The starting design is a nanobody that sets all three of its binding loops, CDR1, CDR2 and CDR3, against a JAB domain-containing protein from Sphingomonadales. CDR1 and CDR2 lie mostly along a target helix, while CDR3 reaches a neighboring loop and a hydrophobic patch.

Target sequence: MDLGSNREGSSPVALSAAAAAAIRDAVRQSGHIEACGLLLGEPGRIATATVARNVAAEPTHRFEIDPAHLFDQHRQARTGPHAIIGCWHSHPNGRAEPSKTDRTGVSDESWLWLIATADGLTLWRPVHEGFTPVAIAATDL

Starting nanobody: QLQLVESGGGLVQAGGSMRLSCAASRNVIGYFMGWHRQAPGKQRELVAKILDDDTWYADSVKGRFTISRDNTKNTVYLQMNSLKVEDTAVYYCAAGTIGGKYAYWGQGTQVTVSS

The predicted pose of the binder on its target:
């Protein structure tokens, strides 16, 4: 059952336990640095999450996924079971919403954006001048 | 630290063709490379982008413009065919990653299409 209604443009997205665990572990290990990576899966389901080196100049409050990681994952996705469907990063400051800077970092309007904080995970889709929230469906454990 | 320099712009008649070049100061494998344009009085818009061999084009240029790259020369190209007066703009080369946006920009090259 789709939550969030097809008439309004988005349905909930399932987040696998494996992806959630990988993200939480990366956040725990990164301290004050924004952790980041890619989301892999299929429409409606985040199956796995990768962990990338954050190459931003000021990584305590910005992220930039290492281009080598994107290149490698892009190539692997062409022959693997899952596509790249989005990206994730952590906010050590605890804000669950994408920042103004995050909107300018959108390279593909179809990608999901997941924000990780100490308190949990939130999911977003870019829109013209910001982001709109996407419900995370009951976990696919 | 990555520098981008555009060249190849100029004056061209409608219906004509032109190729822009974007020379990078180092290897850009793994970057989204893109061409943006800004016409007078308008917002800058993404025209084409490339990652590895995968390309994307704005609807306004699809079928007329081709983005490509030559990794041996660290250069990205925009081949523009069937040019229209509405293609008149300053064209910028940009390079970015996920999250970092298009963080590296060239100075731009003017393309003017006359009728």
């Amino acid at each position: 059952m789709d939550l969030g209604s097809n008439r309004e443009g988005s349905s909930p997205v399932a987040l696998s336990a494996a992806a959630a665990a990988a993200i939480r572990d990366a956040v725990r290990q990164s301290g004050h640095i924004e952790a980041c990576g890619l989301l892999l899966g299929e429409p409606g389901r985040i199956a796995t999450a990768t962990v990338a080196r954050n190459v931003a100049a000021e990584p305590t409050h910005r992220f930039e996924i290492d281009p080598a990681h994107l290149f490698d994952q892009h190539r692997q996705a062409r022959t693997g079971p899952h596509a790249i469907i989005g990206c994730w990063h952590s906010h050590p400051n605890g804000r669950a919403e994408p920042s103004k800077t995050d909107r300018t970092g959108v390279s593909d309007e179809s990608w999901l954006w997941l924000i990780a904080t100490a308190d949990g995970l939130t999911l977003w889709r870019p829109v013209h001048e910001g982001f709109t929230p996407v419900a995370i469906a009951a976990t696919d454990l | 630290q990555l520098q981008l320099v555009e060249s190849g712009g100029g004056l061209v008649q409608a219906g004509g063709s032109m190729r822009l070049s974007c020379a990078a100061s180092r290897n850009v494998i793994g970057y989204f490379m893109g061409w943006h344009r800004q016409a007078p009085g308008k917002q800058r818009e993404l025209v084409a982008k490339i990652l590895d061999d995968d390309t994307w084009y704005a609807d306004s240029v699809k079928g007329r413009f081709t983005i490509s790259r030559d990794n041996t020369k660290n250069t990205v190209y925009l081949q523009m065919n069937s040019l229209k007066v509405e293609d008149t703009a300053v064209y910028y080369c940009a390079a970015g990653t996920i999250g970092g946006k298009y963080a590296y920009w060239g100075q731009g090259t003017q393309v003017t299409v006359s009728s």

Residues are numbered sequentially along each chain, not by an antibody scheme. In the binder's CDR1, Ile29 rests on target Phe71, Tyr31 on Pro67, and Phe32 on Leu70 and Ser107. In CDR2, Leu51, Asp52 and Asp54 gather around target His74, the two aspartates form salt bridges with target Arg75 and Arg78, and Lys49 hydrogen bonds to the backbone of target Ser107. In CDR3, Thr97 meets target Glu64 and Pro67, while Ile98 nestles among target Ile65, Leu70, Cys87 and Trp111.

Every structure and ranking here is computed, so each verdict on binding is a prediction from a modeled interface and not a measurement.

## Tyr102 to Gly

What happens when Tyr102 in CDR3 gives up its side chain and becomes Gly?

Result: The variant ranks better and becomes the running best. The tyrosine has no stable contact with the target, whereas the glycine forms a backbone-to-backbone hydrogen bond with target Thr104. Glycine can adopt conformations that other residues resist, which may let the loop reach this partner.

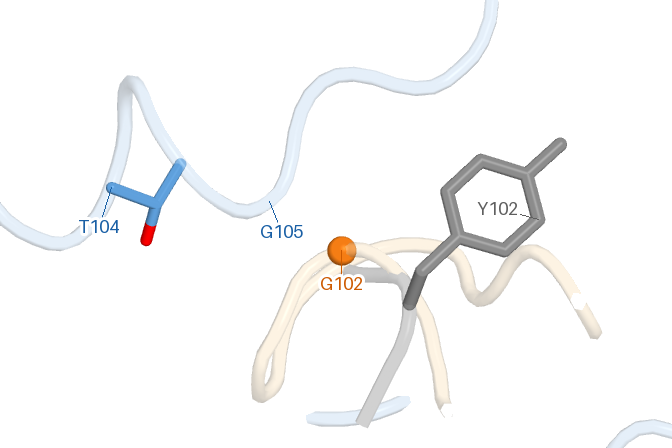
Tyr102 to Gly beside target Thr104 and Gly105, with the old side chain in gray, the new residue in orange and target residues in blue. In every panel, a dashed line is a polar contact in that particular model; the text follows the consensus of the predictions, so the two can differ.

## Tyr104 to Leu

With Gly102 in place, how does changing the binder's Tyr104 to Leu, also in CDR3, compare?

Result: It ranks about the same, so Tyr104 stays. The tyrosine only grazes target Glu64, and the leucine finds no lasting partner. Binder Ile98 also loses its contact with target Leu70, at no evident cost. The aromatic ring seems dispensable here.

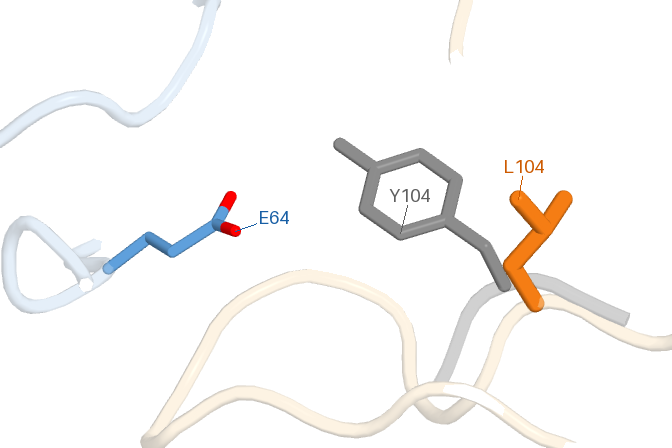
Tyr104 to Leu, shown with target Glu64.

## Lys49 to Gln

What comes of removing a positive charge in CDR2 by changing Lys49 to Gln?

Result: This variant ranks lower than the running best. By now the lysine only brushes target Ser107 and Asp108, and glutamine keeps neither contact. Elsewhere, binder Leu51 comes off target Leu70, while binder Gly102 gains a hydrogen bond to target Ser107. A positive charge near the acidic Asp108 may matter more than such light contact suggests.

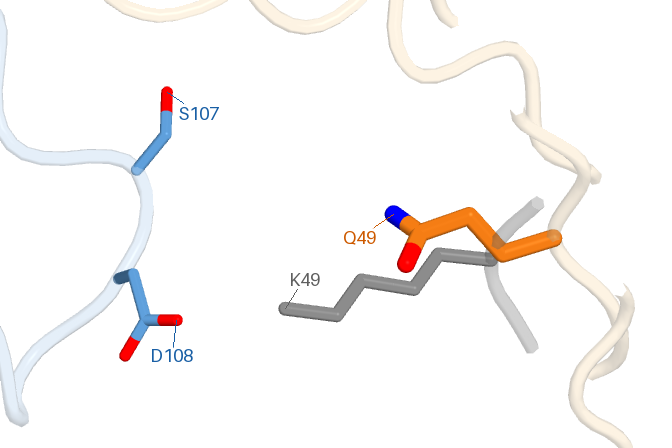
Lys49 to Gln, shown with target Ser107 and Asp108.

## Lys49 to Val

How does a short, branched side chain fare there, with Lys49 changed to Val?

Result: It ranks far worse, and Lys49 is kept. The model cannot place this variant on the target with confidence, so there are no new contacts to interpret. Both replacements remove the charge, but that alone does not explain why valine costs more.

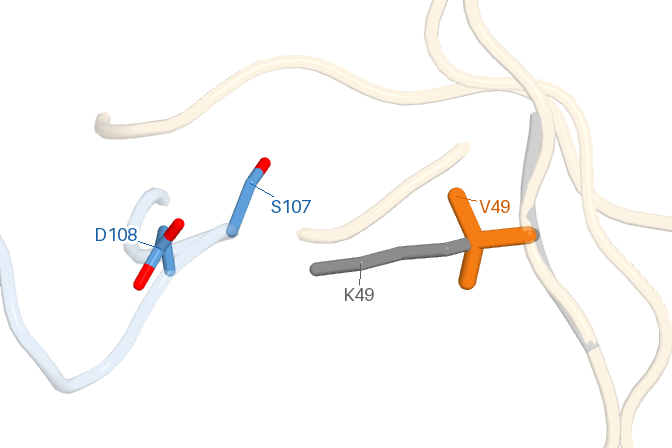
Lys49 to Val, overlaid on the earlier design's pose, with target Ser107 and Asp108.

## Tyr31 to Arg

Does changing Tyr31 to Arg in CDR1 move the ranking?

Result: The two rank about level, and the running best is unchanged. Arginine preserves the packing against target Pro67 and adds a salt bridge to target Glu64. The new charge pair brings no net gain, perhaps because both charges give up favorable interactions with water to form it.

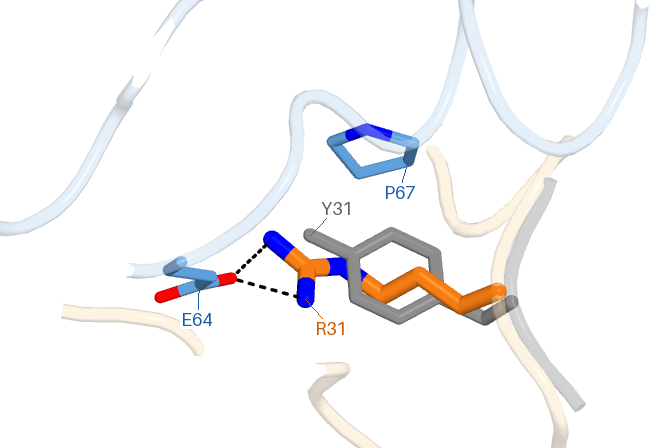
Tyr31 to Arg, with target Glu64 and Pro67.

## Gly102 to Ser

What does a small polar side chain do in CDR3, when Gly102 becomes Ser?

Result: The design ranks worse, so glycine stays. The backbone hydrogen bond to target Thr104 disappears, and the serine hydroxyl makes no dependable contact in its place. This suggests that the earlier gain depends on glycine itself, beyond the removal of a bulky ring.

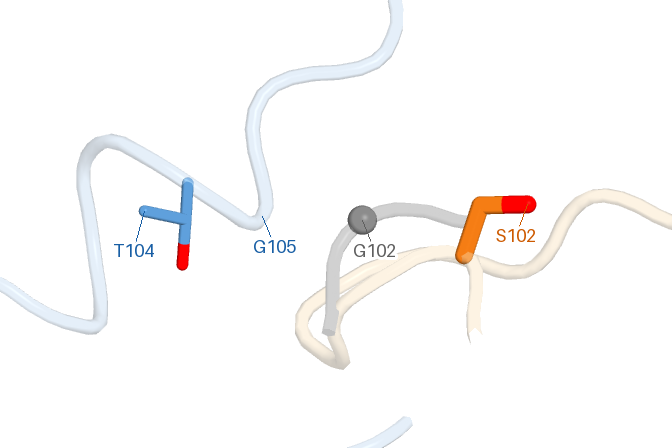
Gly102 to Ser, with target Thr104 and Gly105.

## Gly30 to Lys

How does CDR1 respond to changing Gly30 to Lys?

Result: The variant ranks higher and takes over as the running best. Glycine only skims target Pro67, Leu70 and Phe71, while lysine lies against Ala68 and Phe71 on that helix. Lysine has a long hydrocarbon stem beneath its charge, which plausibly suits this nonpolar surface. The gain comes even though binder Ile29 lets go of target Phe71, and binder Leu51 of target Leu70.

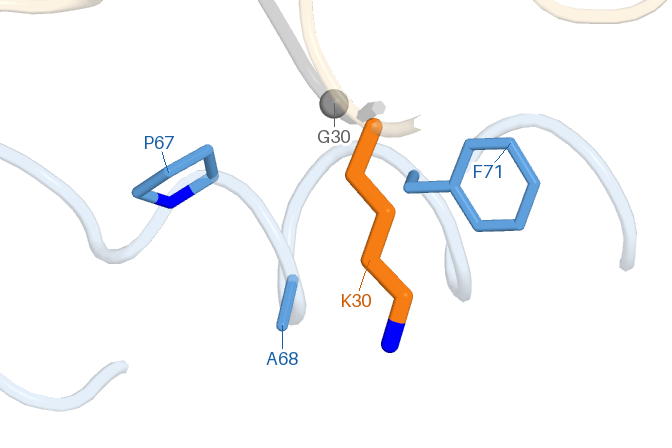
Gly30 to Lys, with target Pro67, Ala68 and Phe71.

## Tyr31 to Ile

With Lys30 and Gly102 carried forward, what follows from changing Tyr31 to Ile?

Result: It ranks far lower and is set aside. Tyrosine sits against target Pro67, but isoleucine hardly reaches it. A new hydrogen bond from binder Gln43 to target His128 does not make up the difference. Since arginine keeps both the proline contact and the ranking, this position probably needs reach or a flat face more than hydrophobicity alone.

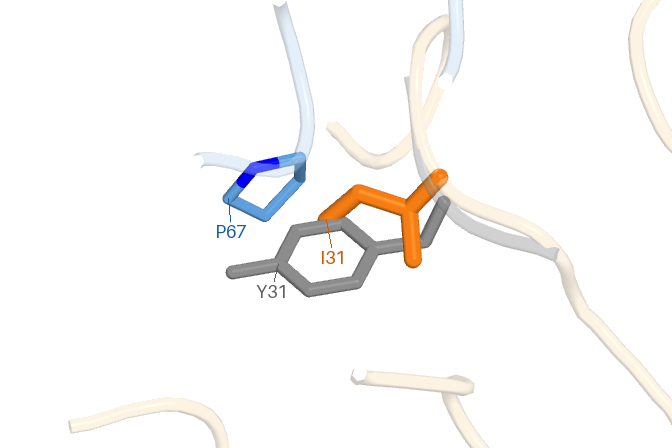
Tyr31 to Ile, shown with target Pro67.

## Gly102 to Ala

What difference does one methyl group make, in changing Gly102 to Ala?

Result: Alanine ranks far worse than the running best. It loses the backbone hydrogen bond to target Thr104 and makes only glancing contact with target Gly105. Even this small addition may crowd the loop or restrict the shape of its backbone.

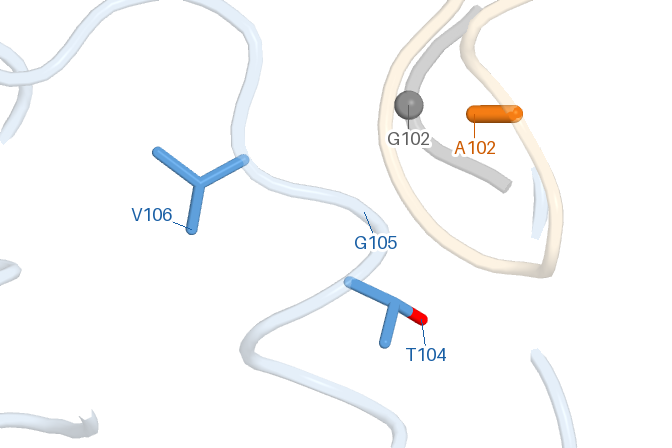
Gly102 to Ala, with target Thr104, Gly105 and Val106.

## Lys30 to Arg

How does one positive residue compare with another, when CDR1's Lys30 becomes Arg?

Result: Arginine ranks lower, and Lys30 remains. The new side chain still meets target Ala68 but no longer lies against Phe71. With the charge unchanged, the likely advantage of lysine is its fit against that aromatic ring.

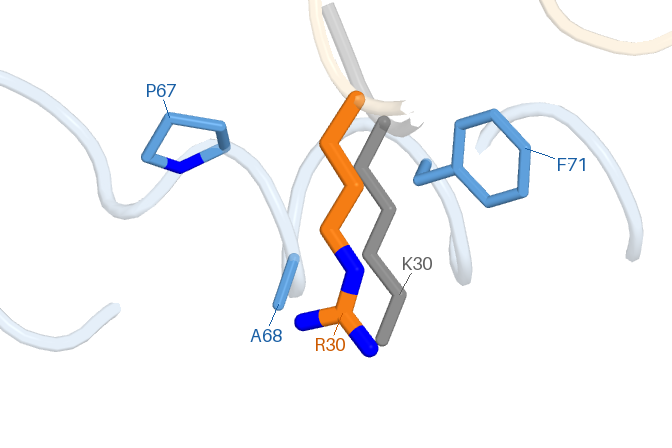
Lys30 to Arg, with target Pro67, Ala68 and Phe71.

## Gly102 to Asn

Where does the design land when Gly102 becomes Asn, a residue common in turns?

Result: It ranks far lower, and glycine is retained. The bond to target Thr104 is lost, as is the backbone hydrogen bond between binder Gly99 and target Gly105, so the disturbance appears to spread along CDR3. Binder Ile29 regains target Phe71 and binder Lys49 bonds to the backbone of target Ser107 again, without rescuing the variant.

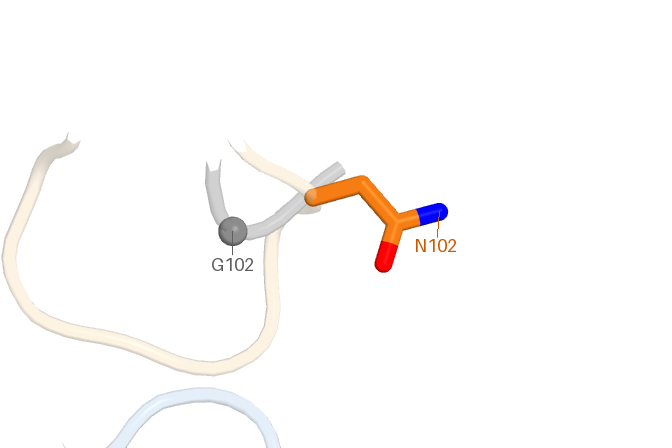
Gly102 to Asn, with the old binder overlaid on the new pose and no target residue near enough to draw.

## Asp54 to Ile

What is the effect of making CDR2 more hydrophobic by changing Asp54 to Ile?

Result: The mutation ranks far worse and is dropped. Aspartate hydrogen bonds to target His74 and forms a salt bridge with target Arg78. Isoleucine rests against both residues but can make neither polar interaction. Packing alone seems a poor substitute on this positively charged stretch of helix.

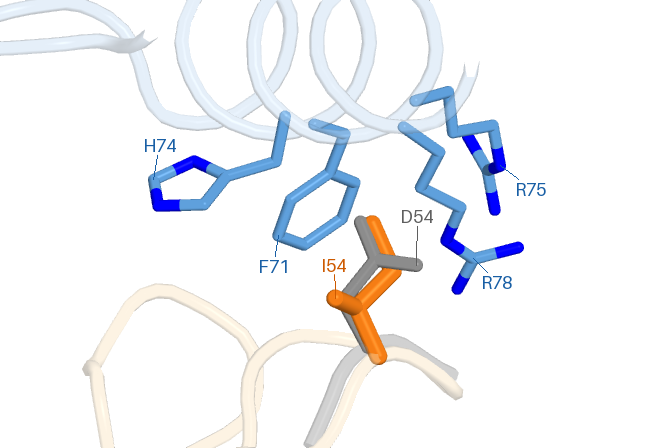
Asp54 to Ile, with the old binder overlaid on the new pose, beside target Phe71, His74, Arg75 and Arg78.

## Tyr104 to Lys

What happens when CDR3 gains a positive charge through Tyr104 to Lys?

Result: The variant ranks far lower, so tyrosine stays. Both side chains make only faint contact with target Glu64, and the contacts do not explain the drop. Since leucine is tolerated, the position may prefer an uncharged residue, possibly to support the loop itself.

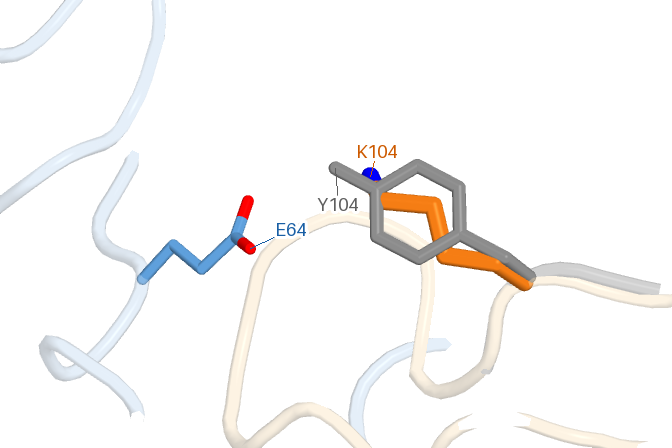
Tyr104 to Lys, shown with target Glu64.

## Thr97 to Glu

And what about a negative charge in CDR3, from Thr97 to Glu?

Result: This ranks far worse than the running best, which keeps Thr97. There, the threonine lies against target Glu64 and has a backbone hydrogen bond with target Ser107. The glutamate variant yields no reliable placement on the target. Repulsion from Glu64 is a reasonable guess, though the extra length could also be responsible.

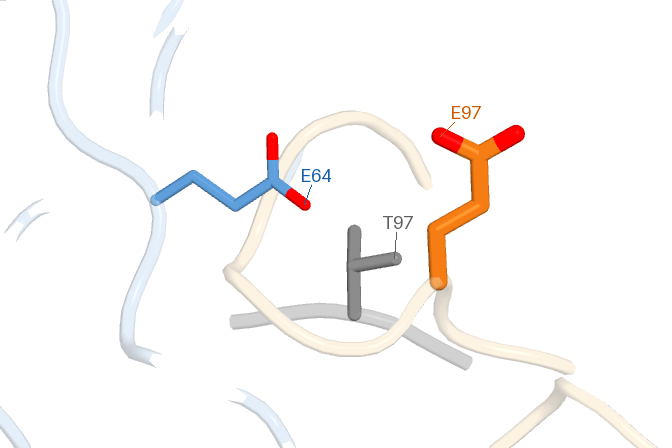
Thr97 to Glu, shown with target Glu64.

## Asp54 to Trp

How does a large aromatic ring fare in CDR2, with Asp54 changed to Trp?

Result: The ranking is about the same, and Asp54 is kept. Tryptophan lies against target His74, giving up the aspartate's hydrogen bond and salt bridge, but neighboring binder Asp53 now pairs with target Arg78. That handover, absent from the isoleucine variant, may explain why the two hydrophobic replacements fare so differently.

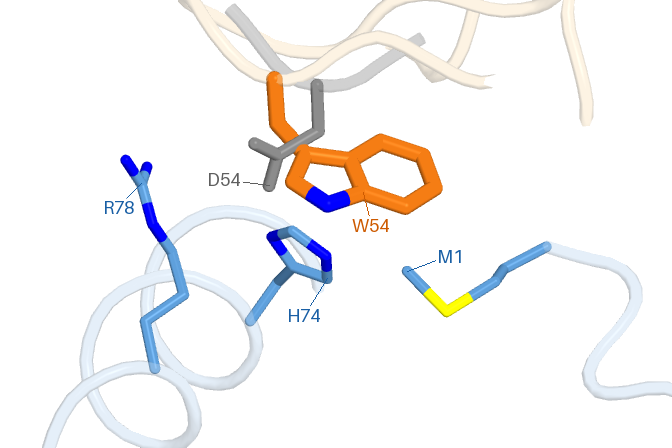
Asp54 to Trp, with target Met1, His74 and Arg78.

## Phe32 to Leu

What comes of trading a ring for a smaller side chain in CDR1, with Phe32 to Leu?

Result: Leucine ranks better, giving a new running best. Phenylalanine contacts target Leu70, while the leucine has no persistent target contact of its own. Instead, binder Leu51 settles back against Leu70. The benefit may be indirect, with the smaller residue leaving room for CDR2 to fit the helix.

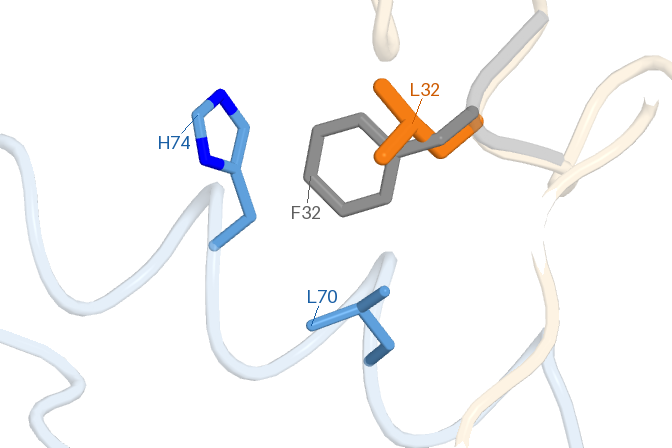
Phe32 to Leu, with target Leu70 and His74.

## Gly99 to Pro

With Leu32 now included, how does stiffening CDR3 by changing Gly99 to Pro turn out?

Result: It ranks far lower and is not adopted. Glycine forms a backbone hydrogen bond with target Gly105. Proline, which has no backbone NH, instead presses against target Ile65, Cys87 and Trp111, and the binder shifts. Binder Ile98 loses its backbone bond to target Ile65, Thr97 its packing against target Glu64, and Asp52 its packing against target Arg75. The new hydrophobic contact apparently comes at the price of the loop's alignment.

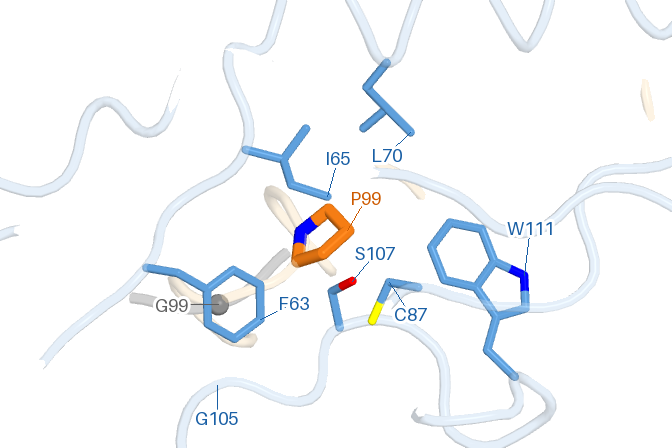
Gly99 to Pro, with target residues including Ile65, Cys87, Gly105 and Trp111.

## The best design overall

The top design combines Gly30 to Lys, Phe32 to Leu and Tyr102 to Gly. It ranks far better than the start, and its interface is predicted with confidence.

Final nanobody: QLQLVESGGGLVQAGGSMRLSCAASRNVIKYLMGWHRQAPGKQRELVAKILDDDTWYADSVKGRFTISRDNTKNTVYLQMNSLKVEDTAVYYCAAGTIGGKGAYWGQGTQVTVSS

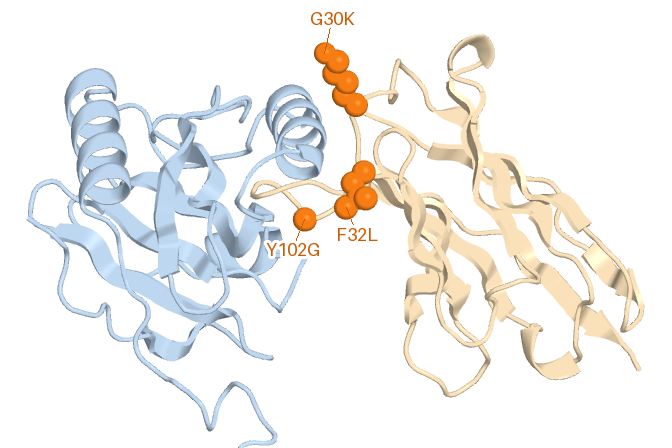
The whole final complex, with the target in pale blue, the binder in pale orange and side chains that differ from the start as orange spheres.

## What this target wants

Along the target helix, the predictions favor long side chains at the nonpolar end and acidic ones at the basic end. Binder Lys30 covers target Ala68 and Phe71, Tyr or Arg at position 31 reaches Pro67, and Leu51 meets Leu70 and His74, with leucine preferred over phenylalanine at nearby position 32. Binder Asp52 and Asp54 supply the negative charge for target Arg75 and Arg78.

In CDR3, the predictions favor a hydrophobic anchor within a flexible backbone. Binder Ile98 occupies the patch around target Cys87 and Trp111, with the small, neutral Thr97 beside target Glu64. Binder Ile98, Gly99 and Gly100 bond backbone to backbone with target Ile65, Gly105 and Phe63, respectively. Gly102 and Lys49 rank highest among the residues tried at their positions, although neither is among the final model's steady contacts.

The modeled rankings argue against a side chain at binder position 102, proline at 99, glutamate at 97, lysine at 104, isoleucine at 31 and arginine at 30. They also disfavor losing the lysine at 49, or replacing Asp54 without another acidic residue stepping in to meet target Arg78.